Side-chain replacements in a nanobody directed at an Escherichia autotransporter

The target is an Escherichia protein annotated as containing an autotransporter outer membrane beta-barrel domain, and the sequence used may be only one domain of it. The site spans several strands and their neighbouring loops.

Target sequence: NDSLGTGTVNTAGTLILGNAGAPVMLASSQVNITENGTLSGYGGVAGNVTNSGTLDLRADAPGNVLTVGGNYTGNNGTLLMNTVLGDDSSVTDKLVIKGDASGQTRVAVTNAGGTGAQTLNGIELIHVDGNADSAEFVQAGRIAAGAYDYRLGRGQGSNSGNWYLTSGKNTPDPEPTPTPDPGSKPEPAPGAYDNDLRPQA

Starting nanobody: EVKLVESGGGLVQPGGSLRLSCAASGSISSLSFVGWYRQTPGKQRDLVADISNNGGTIYGDSVKGRFTISRDNTKNTVYLQMNSLKPEDTAVYYCYGTKSSDSEYWGQGTQVTVSS

Predicted complex (target, then binder):
């Protein structure tokens, strides 16, 4: 493990903070989660975090809150979270950023046994105290429970610097098209897919 | 606008392998995230694999350890190596890319069928 002091930490492997009964606020002024690195566990970082790898908030149970005391910079890293998908009051992992947020982060949310419900304002996943105008937290994959799909997005008005899951009733994506429109070449046989990988315009 | 064209789908026996390719008409390096989704009839598209322009990857739980995504910016192409294929991997596979949350690009899909 790298230093727990006040300096810079570069995670080349997995750095796990504390445990459920004993969270740890790492005193470091800067933590760089490298491309193959993971930061996980309980508590947070006093200083800044740059995420080029994986920030994994998933713990023994949903509801883990991890705090970045300084600025968060997404360098196309990944944020992994558990949420008991339901209404606004759902138990969820949460990232709290005390400073500014910037850059892009891919966010993957796993349903931790929620049955789905309509949200009003949404389930807050990411809270930024500072400026978040240049940050993007981009949903990875479909987030669904029961009859509901959830979308990750910024809040409204004074909450536009924070990110929420908001739900709506499921609407299936369009079914795959097995053949082109009438008068077009037919879809190739399964063993010939290399010959026609685009439908007709 | 970026157009994405998939290739490499087909029929394969269980335990077999396929490699999907996705060629872009525009610069793939301008896409922050590119990847593959798959869809079976009557269901929503599910994430298979995703790779950032920085090289970070996400895999769906059912394919982790069996599938590998990569991107080659000089060839403007994204690849999905699919090993140890199972019948439940049968689906239409779509190449996908995004510059931002508001700019999504989708291919037209390629059929993968895993059957004995």
């Amino acid at each position: 493990n790298d230093s727990l002091g006040t300096g810079t930490v570069n995670t080349a492997g997995t750095l796990i903070l504390g445990n459920a009964g004993a969270p740890v606020m790492l005193a470091s002024s800067q933590v760089n989660i490298t491309e193959n690195g993971t930061l996980s566990g309980y508590g947070g970082v006093a200083g800044n975090v740059t995420n080029s790898g994986t920030l994994d908030l998933r713990a023994d149970a949903p509801g883990n809150v991890l705090t970045v005391g300084g600025n968060y910079t997404g360098n196309n890293g990944t944020l992994l979270m558990n949420t008991v998908l339901g209404d606004d009051s759902s138990v969820t992992d949460k990232l709290v950023i005390k400073g500014d947020a910037s850059g892009q982060t891919r966010v993957a949310v796993t349903n931790a046994g929620g049955t789905g419900a309509q949200t009003l304002n949404g389930i807050e996943l990411i809270h930024v105290d500072g400026n978040a105008d240049s940050a993007e937290f981009v949903q990875a994959g479909r987030i669904a429970a029961g009859a509901y799909d959830y979308r990750l997005g910024r809040g409204q008005g004074s909450n536009s610097g924070n990110w929420y899951l908001t739900s709506g009733k499921n609407t299936p994506d369009p079914e795959p098209t097995p053949t082109p429109d009438p008068g077009s070449k037919p879809e190739p046989a399964p063993g010939a897919y290399d010959n026609d990988l685009r439908p007709q315009a | 606008e970026v157009k994405l064209v998939e290739s490499g789908g087909g029929l394969v026996q269980p335990g077999g392998s396929l490699r999907l390719s996705c060629a872009a008409s525009g610069s793939i390096s301008s896409l922050s995230f590119v990847g593959w989704y798959r869809q079976t009839p009557g269901k929503q598209r599910d994430l298979v694999a995703d790779i950032s322009n920085n090289g970070g990857t996400i895999y769906g739980d059912s394919v982790k350890g069996r599938f590998t995504i990569s991107r080659d910016n000089t060839k403007n192409t994204v690849y999905l190596q699919m090993n140890s294929l199972k019948p439940e991997d049968t689906a239409v596979y779509y190449c996908y890319g995004t510059k931002s949350s508001d700019s999504e690009y989708w291919g037209q899909g390629t059929q993968v069928t895993v059957s004995s």

Every structure and binding outcome described here is a computational prediction, and none is measured. Numbering is sequential along each chain and follows no antibody scheme.

Initially, binder S32 and F33 in CDR1 meet target Q104, and binder D50 in CDR2 forms a salt bridge with target R106. Framework residues lie against target G141, R142 and T171 to D173. Each mutant is compared with the parent sequence, meaning the best design so far, and all replacements are in the binder.

S100Y, in CDR3, scores below the parent sequence and is dropped. The serine only grazes target E136, and the tyrosine mutant cannot be placed reliably on the target. An aromatic ring may be too bulky here.

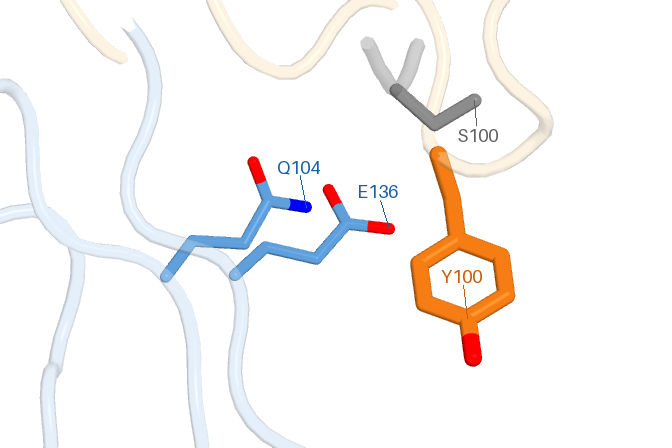
S100Y laid onto the parent pose near target Q104 and E136, with the old side chain gray, the new one orange and target residues blue. Dashes in these pictures mark polar contacts in a single prediction; the text goes by what most predictions agree on, which may be fewer bonds.

N53S, in CDR2, gives a predicted gain and is carried forward. Both asparagine and serine hydrogen-bond to target N76. The pose shifts, but this unchanged contact does not explain the gain.

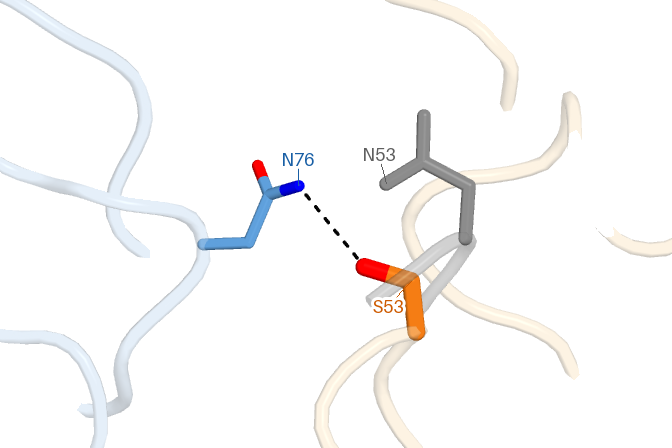
N53S beside target N76.

S32T is predicted to be deleterious and is not kept. The CDR1 serine hydrogen-bonds to target Q104, whereas the mutant has no dependable binding mode. Threonine retains the hydroxyl, so its branching next to the backbone may be the difficulty.

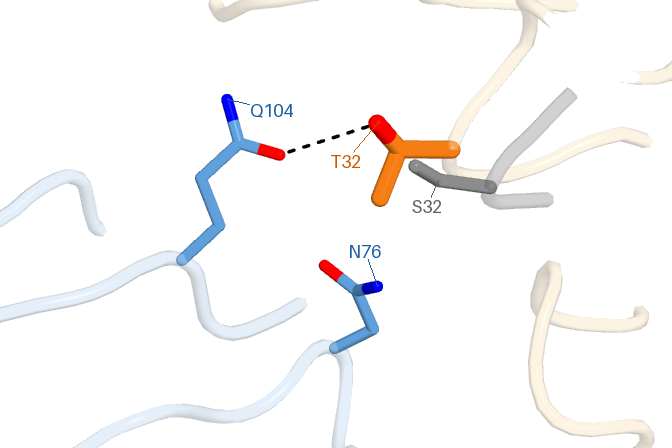
S32T with target N76 and Q104.

S53K is predicted to be neutral, leaving the parent sequence in place. Lysine trades the hydrogen bond to target N76 for packing against the same residue, in a shifted pose. That bond therefore appears replaceable.

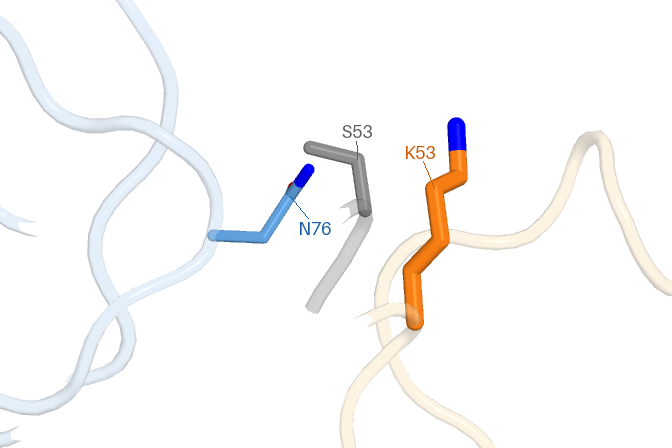
S53K next to target N76.

For S52F, in CDR2, the prediction is a large loss. The binder's serine makes only marginal contact with target N76, and with phenylalanine the complex is no longer modelled with confidence. A lightly engaged residue may still have little room around it.

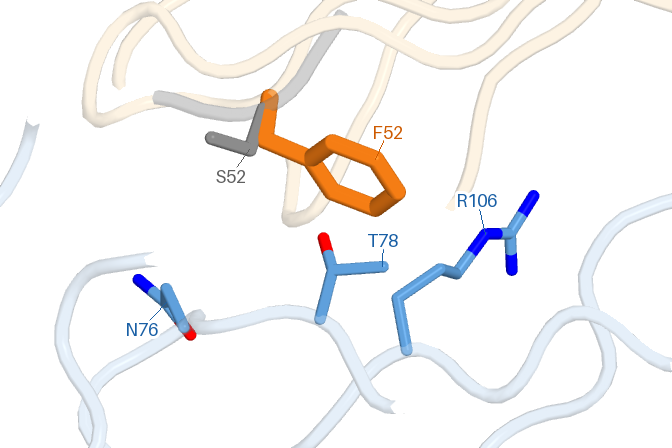
S52F laid onto the parent pose, with target N76, T78 and R106.

S32Y+F33I+Y96F+T98N scores far below the parent sequence. In the parent, binder S32 hydrogen-bonds to target Q104, F33 rests against target N76, Q104 and R106, Y96 hydrogen-bonds to R106, and T98 brushes it. The mutant removes the F33 ring and the Y96 hydroxyl and has no reliable pose, but no single replacement can be blamed.

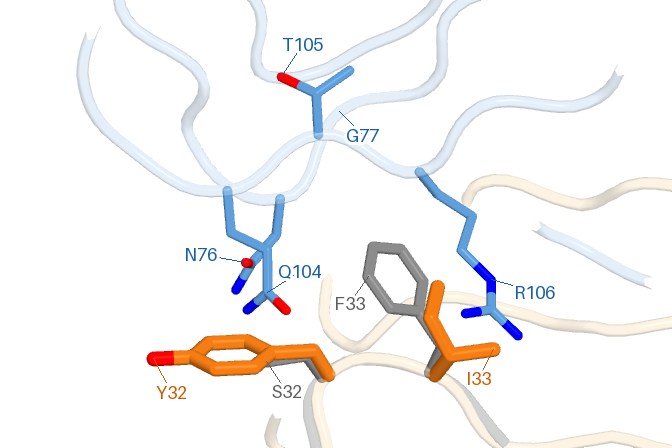
S32Y and F33I laid onto the parent pose, with target N76, Q104 and R106.

T98R, in CDR3, is expected to enhance affinity greatly and becomes the parent sequence. Where threonine scarcely reaches target R106, arginine hydrogen-bonds to target Q104, forms a salt bridge with E136 and lies against V138. Its length and charged, hydrogen-bonding tip plausibly suit this mixed polar and aliphatic patch. As the pose shifts, binder S101 gains a hydrogen bond to target E136, and binder D46 loses a salt bridge with target R142.

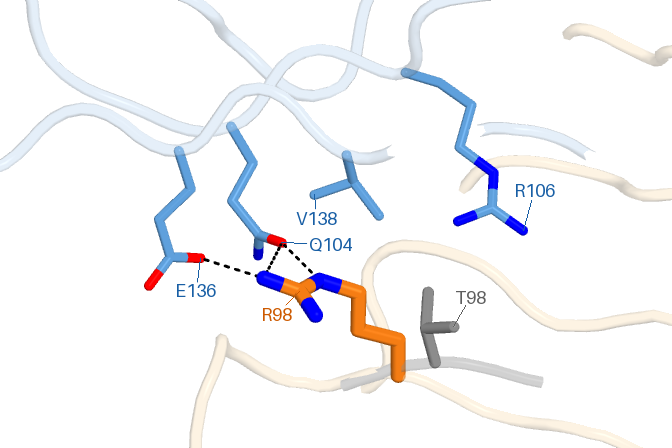
T98R among target Q104, R106, E136 and V138.

R98K is predicted to be strongly damaging, so arginine stays. Lysine keeps the packing against target V138 but loses both the Q104 hydrogen bond and the E136 salt bridge. Positive charge alone seems insufficient, which points to the reach and geometry of the guanidinium group.

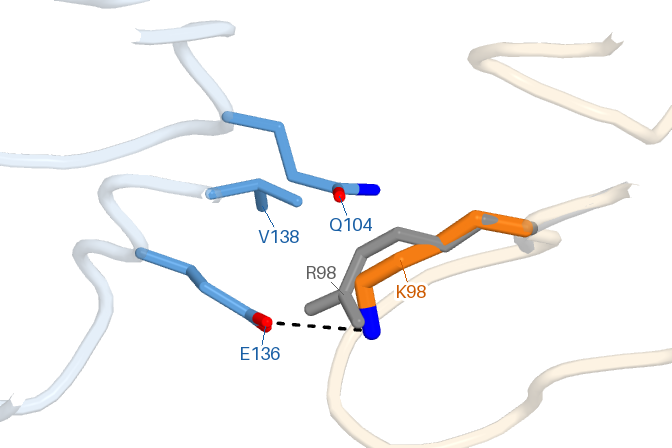
R98K with target Q104, E136 and V138, the old binder laid onto the new pose.

S32T+S53W+Y96R+S100R brings a large predicted loss. The parent has hydrogen bonds from binder S32 to target N76 and Q104, from S53 to N76 and from Y96 to target R106, while S100 is peripheral. No trustworthy pose emerges for the mutant. S32T is unfavourable alone in an earlier parent, and R96 might be repelled by target R106, but their shares are unresolved.

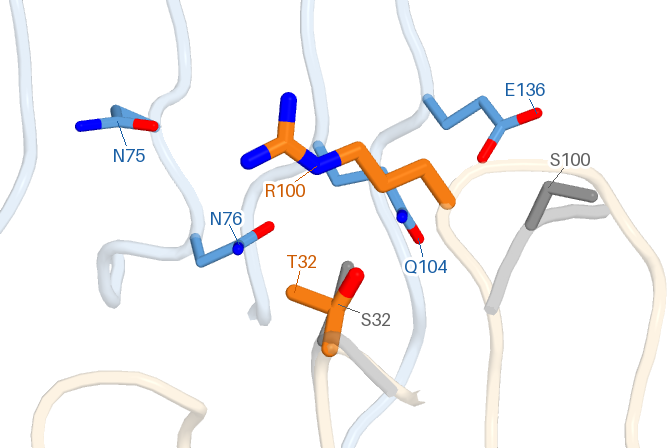
S32T and S100R laid onto the parent pose, with target N76, Q104 and E136.

S32L+G56Q+I58L+E104D scores above the parent sequence, and all four replacements are carried forward. Leucine at 32 exchanges hydrogen bonds for packing against target N76, Q104, R106 and V138. In CDR2, glycine 56 has no stable contact, whereas glutamine hydrogen-bonds to target T78 and the backbone of target E35 and S52, rests on G53, and bonds to R106 through its own backbone. Its amide, both donor and acceptor, seems suited to these polar groups. Position 58 moves from target T78 and R106 to R106 and A108. Binder residue 104, in CDR3, makes no lasting contact in either form.

The pose also shifts. Binder F33, R45 and S52 gain packing against target A140, D173 and R106, respectively, while F33 and S53 lose their contacts with target N76 and R98 loses its bond to target Q104. The gain belongs to the combination.

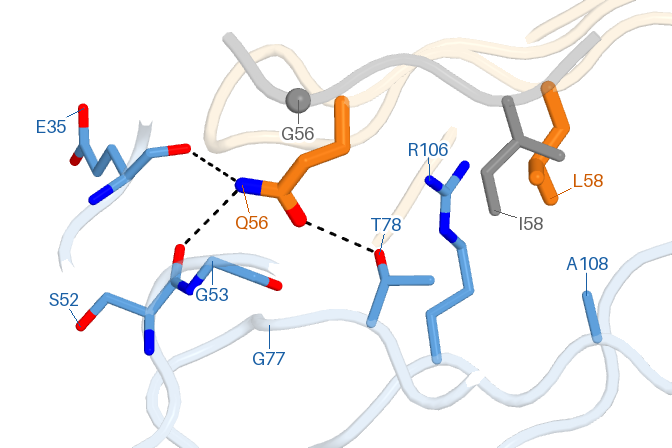
G56Q and I58L with target E35, S52, G53, T78, R106 and A108.

S53H+Q56R+S100P+S101W is expected to reduce affinity sharply. Binder S53, S100 and S101 touch the target only lightly, but Q56 carries a hydrogen-bond network, and the mutant's placement is uncertain. Loss of the amide, added bulk or a proline constraining CDR3 could each contribute.

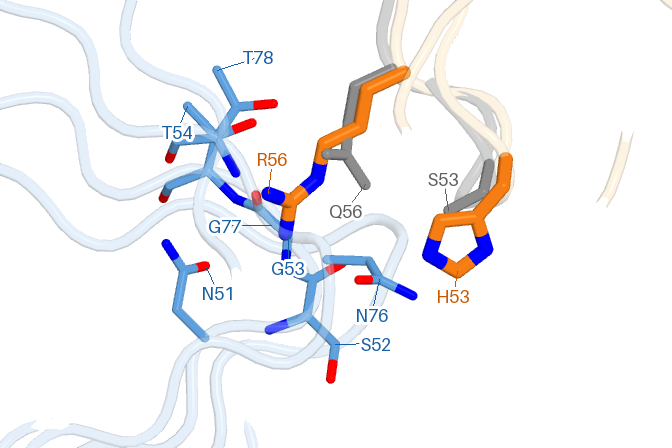
Q56R and S53H laid onto the parent pose, with target S52, G53, N76 and T78.

S53N+Q56N+S100T+D104Q scores well below the parent sequence, by a large margin. Binder N53 restores a hydrogen bond to target N76. The shorter N56 bonds to target G53, T54, T78 and R106 but no longer reaches the backbone of target E35 and S52. Binder positions 100 and 104 stay peripheral. Elsewhere, binder S101 gains a bond to target E136, while binder S52 and N54 lose packing against target R106 and N76. The reach of glutamine may matter, although it is not tested alone.

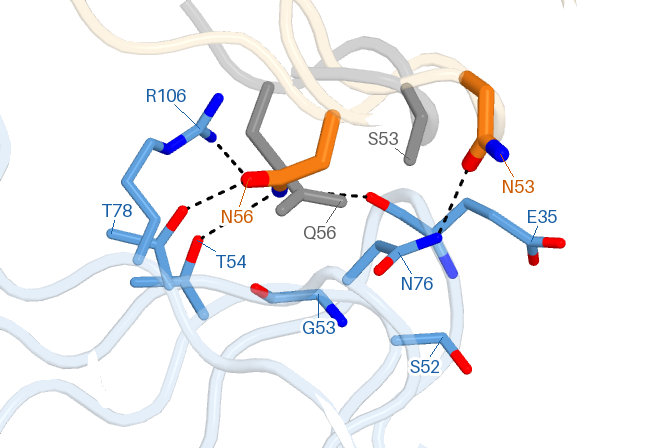
Q56N and S53N with target E35, S52, G53, T54, N76, T78 and R106.

With L32Y, the result is a predicted loss, and leucine is retained. Tyrosine keeps the packing partners of leucine, adds target T105, and hydrogen-bonds to the backbone of target G77 and R106. Binder F33 also reaches target V138. However, binder R45, S52 and K99 lose contacts with target D173, R106 and Q104, respectively, suggesting that the larger ring is accommodated at a cost elsewhere.

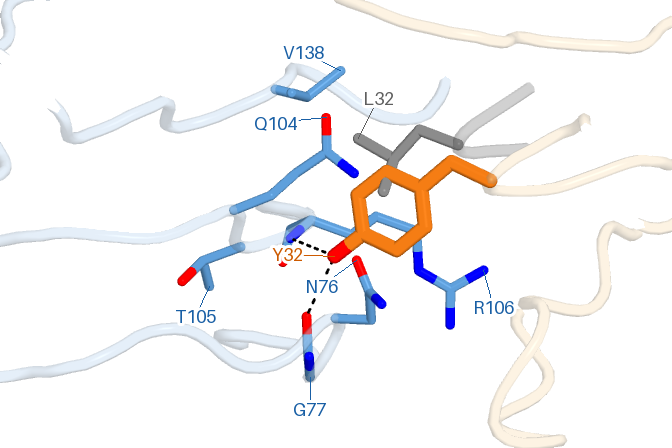
L32Y among target N76, G77, Q104, T105, R106 and V138.

S101F, in CDR3, is predicted to be highly deleterious. Serine skims target E136, F137 and V138, and phenylalanine is just as loosely engaged with E136, V138 and L152. In the shifted pose, binder F33, S53 and Y94 gain contacts, but binder Q39 and R98 lose hydrogen bonds to the backbone of target P174 and Q139, and L58 leaves target A108. The ring apparently disturbs the interface without finding a pocket.

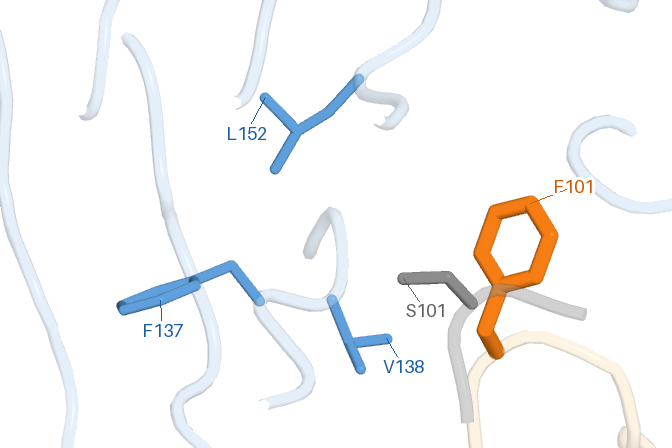
S101F near target F137, V138 and L152.

L32K+L58F+K99Y+S101P falls far below the parent sequence in predicted binding. It alters the packing of binder L32 and L58 around target R106, the residue whose backbone bonds to target Q104 (K99), and the lightly engaged S101. The complex cannot be modelled reliably. Lysine beside target R106 may be unfavourable, but the cause is not isolated.

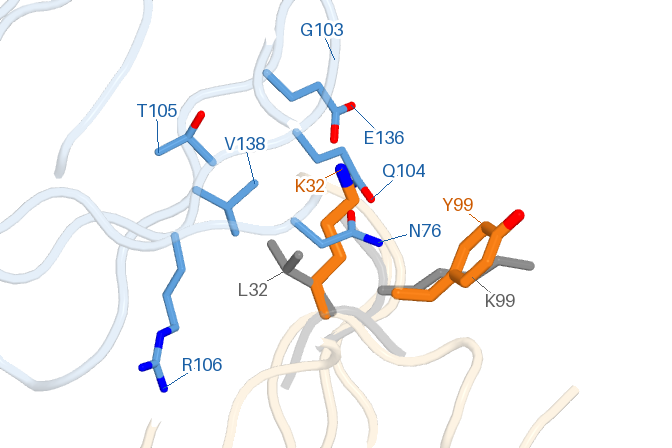
L32K and K99Y laid onto the parent pose, with target N76, Q104, R106 and V138.

The best design overall is S32L+N53S+G56Q+I58L+T98R+E104D, which scores far above the starting nanobody and has a confidently predicted interface.

Final sequence: EVKLVESGGGLVQPGGSLRLSCAASGSISSLLFVGWYRQTPGKQRDLVADISSNGQTLYGDSVKGRFTISRDNTKNTVYLQMNSLKPEDTAVYYCYGRKSSDSDYWGQGTQVTVSS

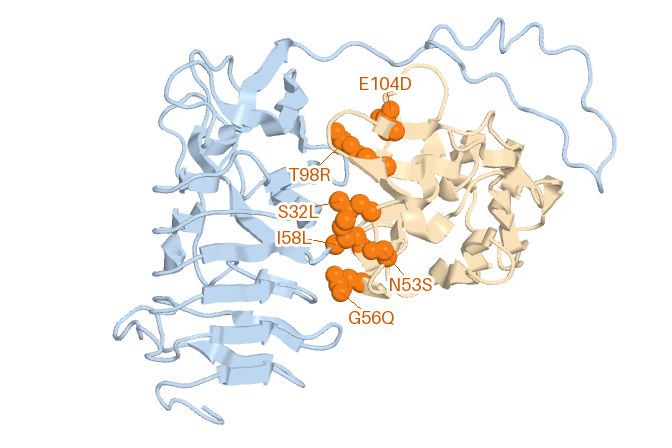
The final complex, with the target pale blue, the binder pale orange and side chains that differ from the start as orange spheres.

For this target, the predictions favor surrounding R106 with binder L32, F33, S52 and L58 and pairing its charge with D50. They favor arginine over lysine at binder position 98, where it finally rests on target V138 and bonds to the Q139 backbone, the earlier salt bridge no longer being evident. In CDR2, the amides of N54 and Q56 engage the target's polar loops, with Q56 and L58 supported only as part of a combination, and serine or lysine suits position 53. Framework Y37, Q39, Q44, R45, L47 and V92 extend the interface to target G141, R142 and T171 to P176. The predictions disfavor aromatic replacements at binder positions 52, 100 and 101, and threonine or tyrosine at 32. Added local contacts are best judged by what the rest of the interface gives up.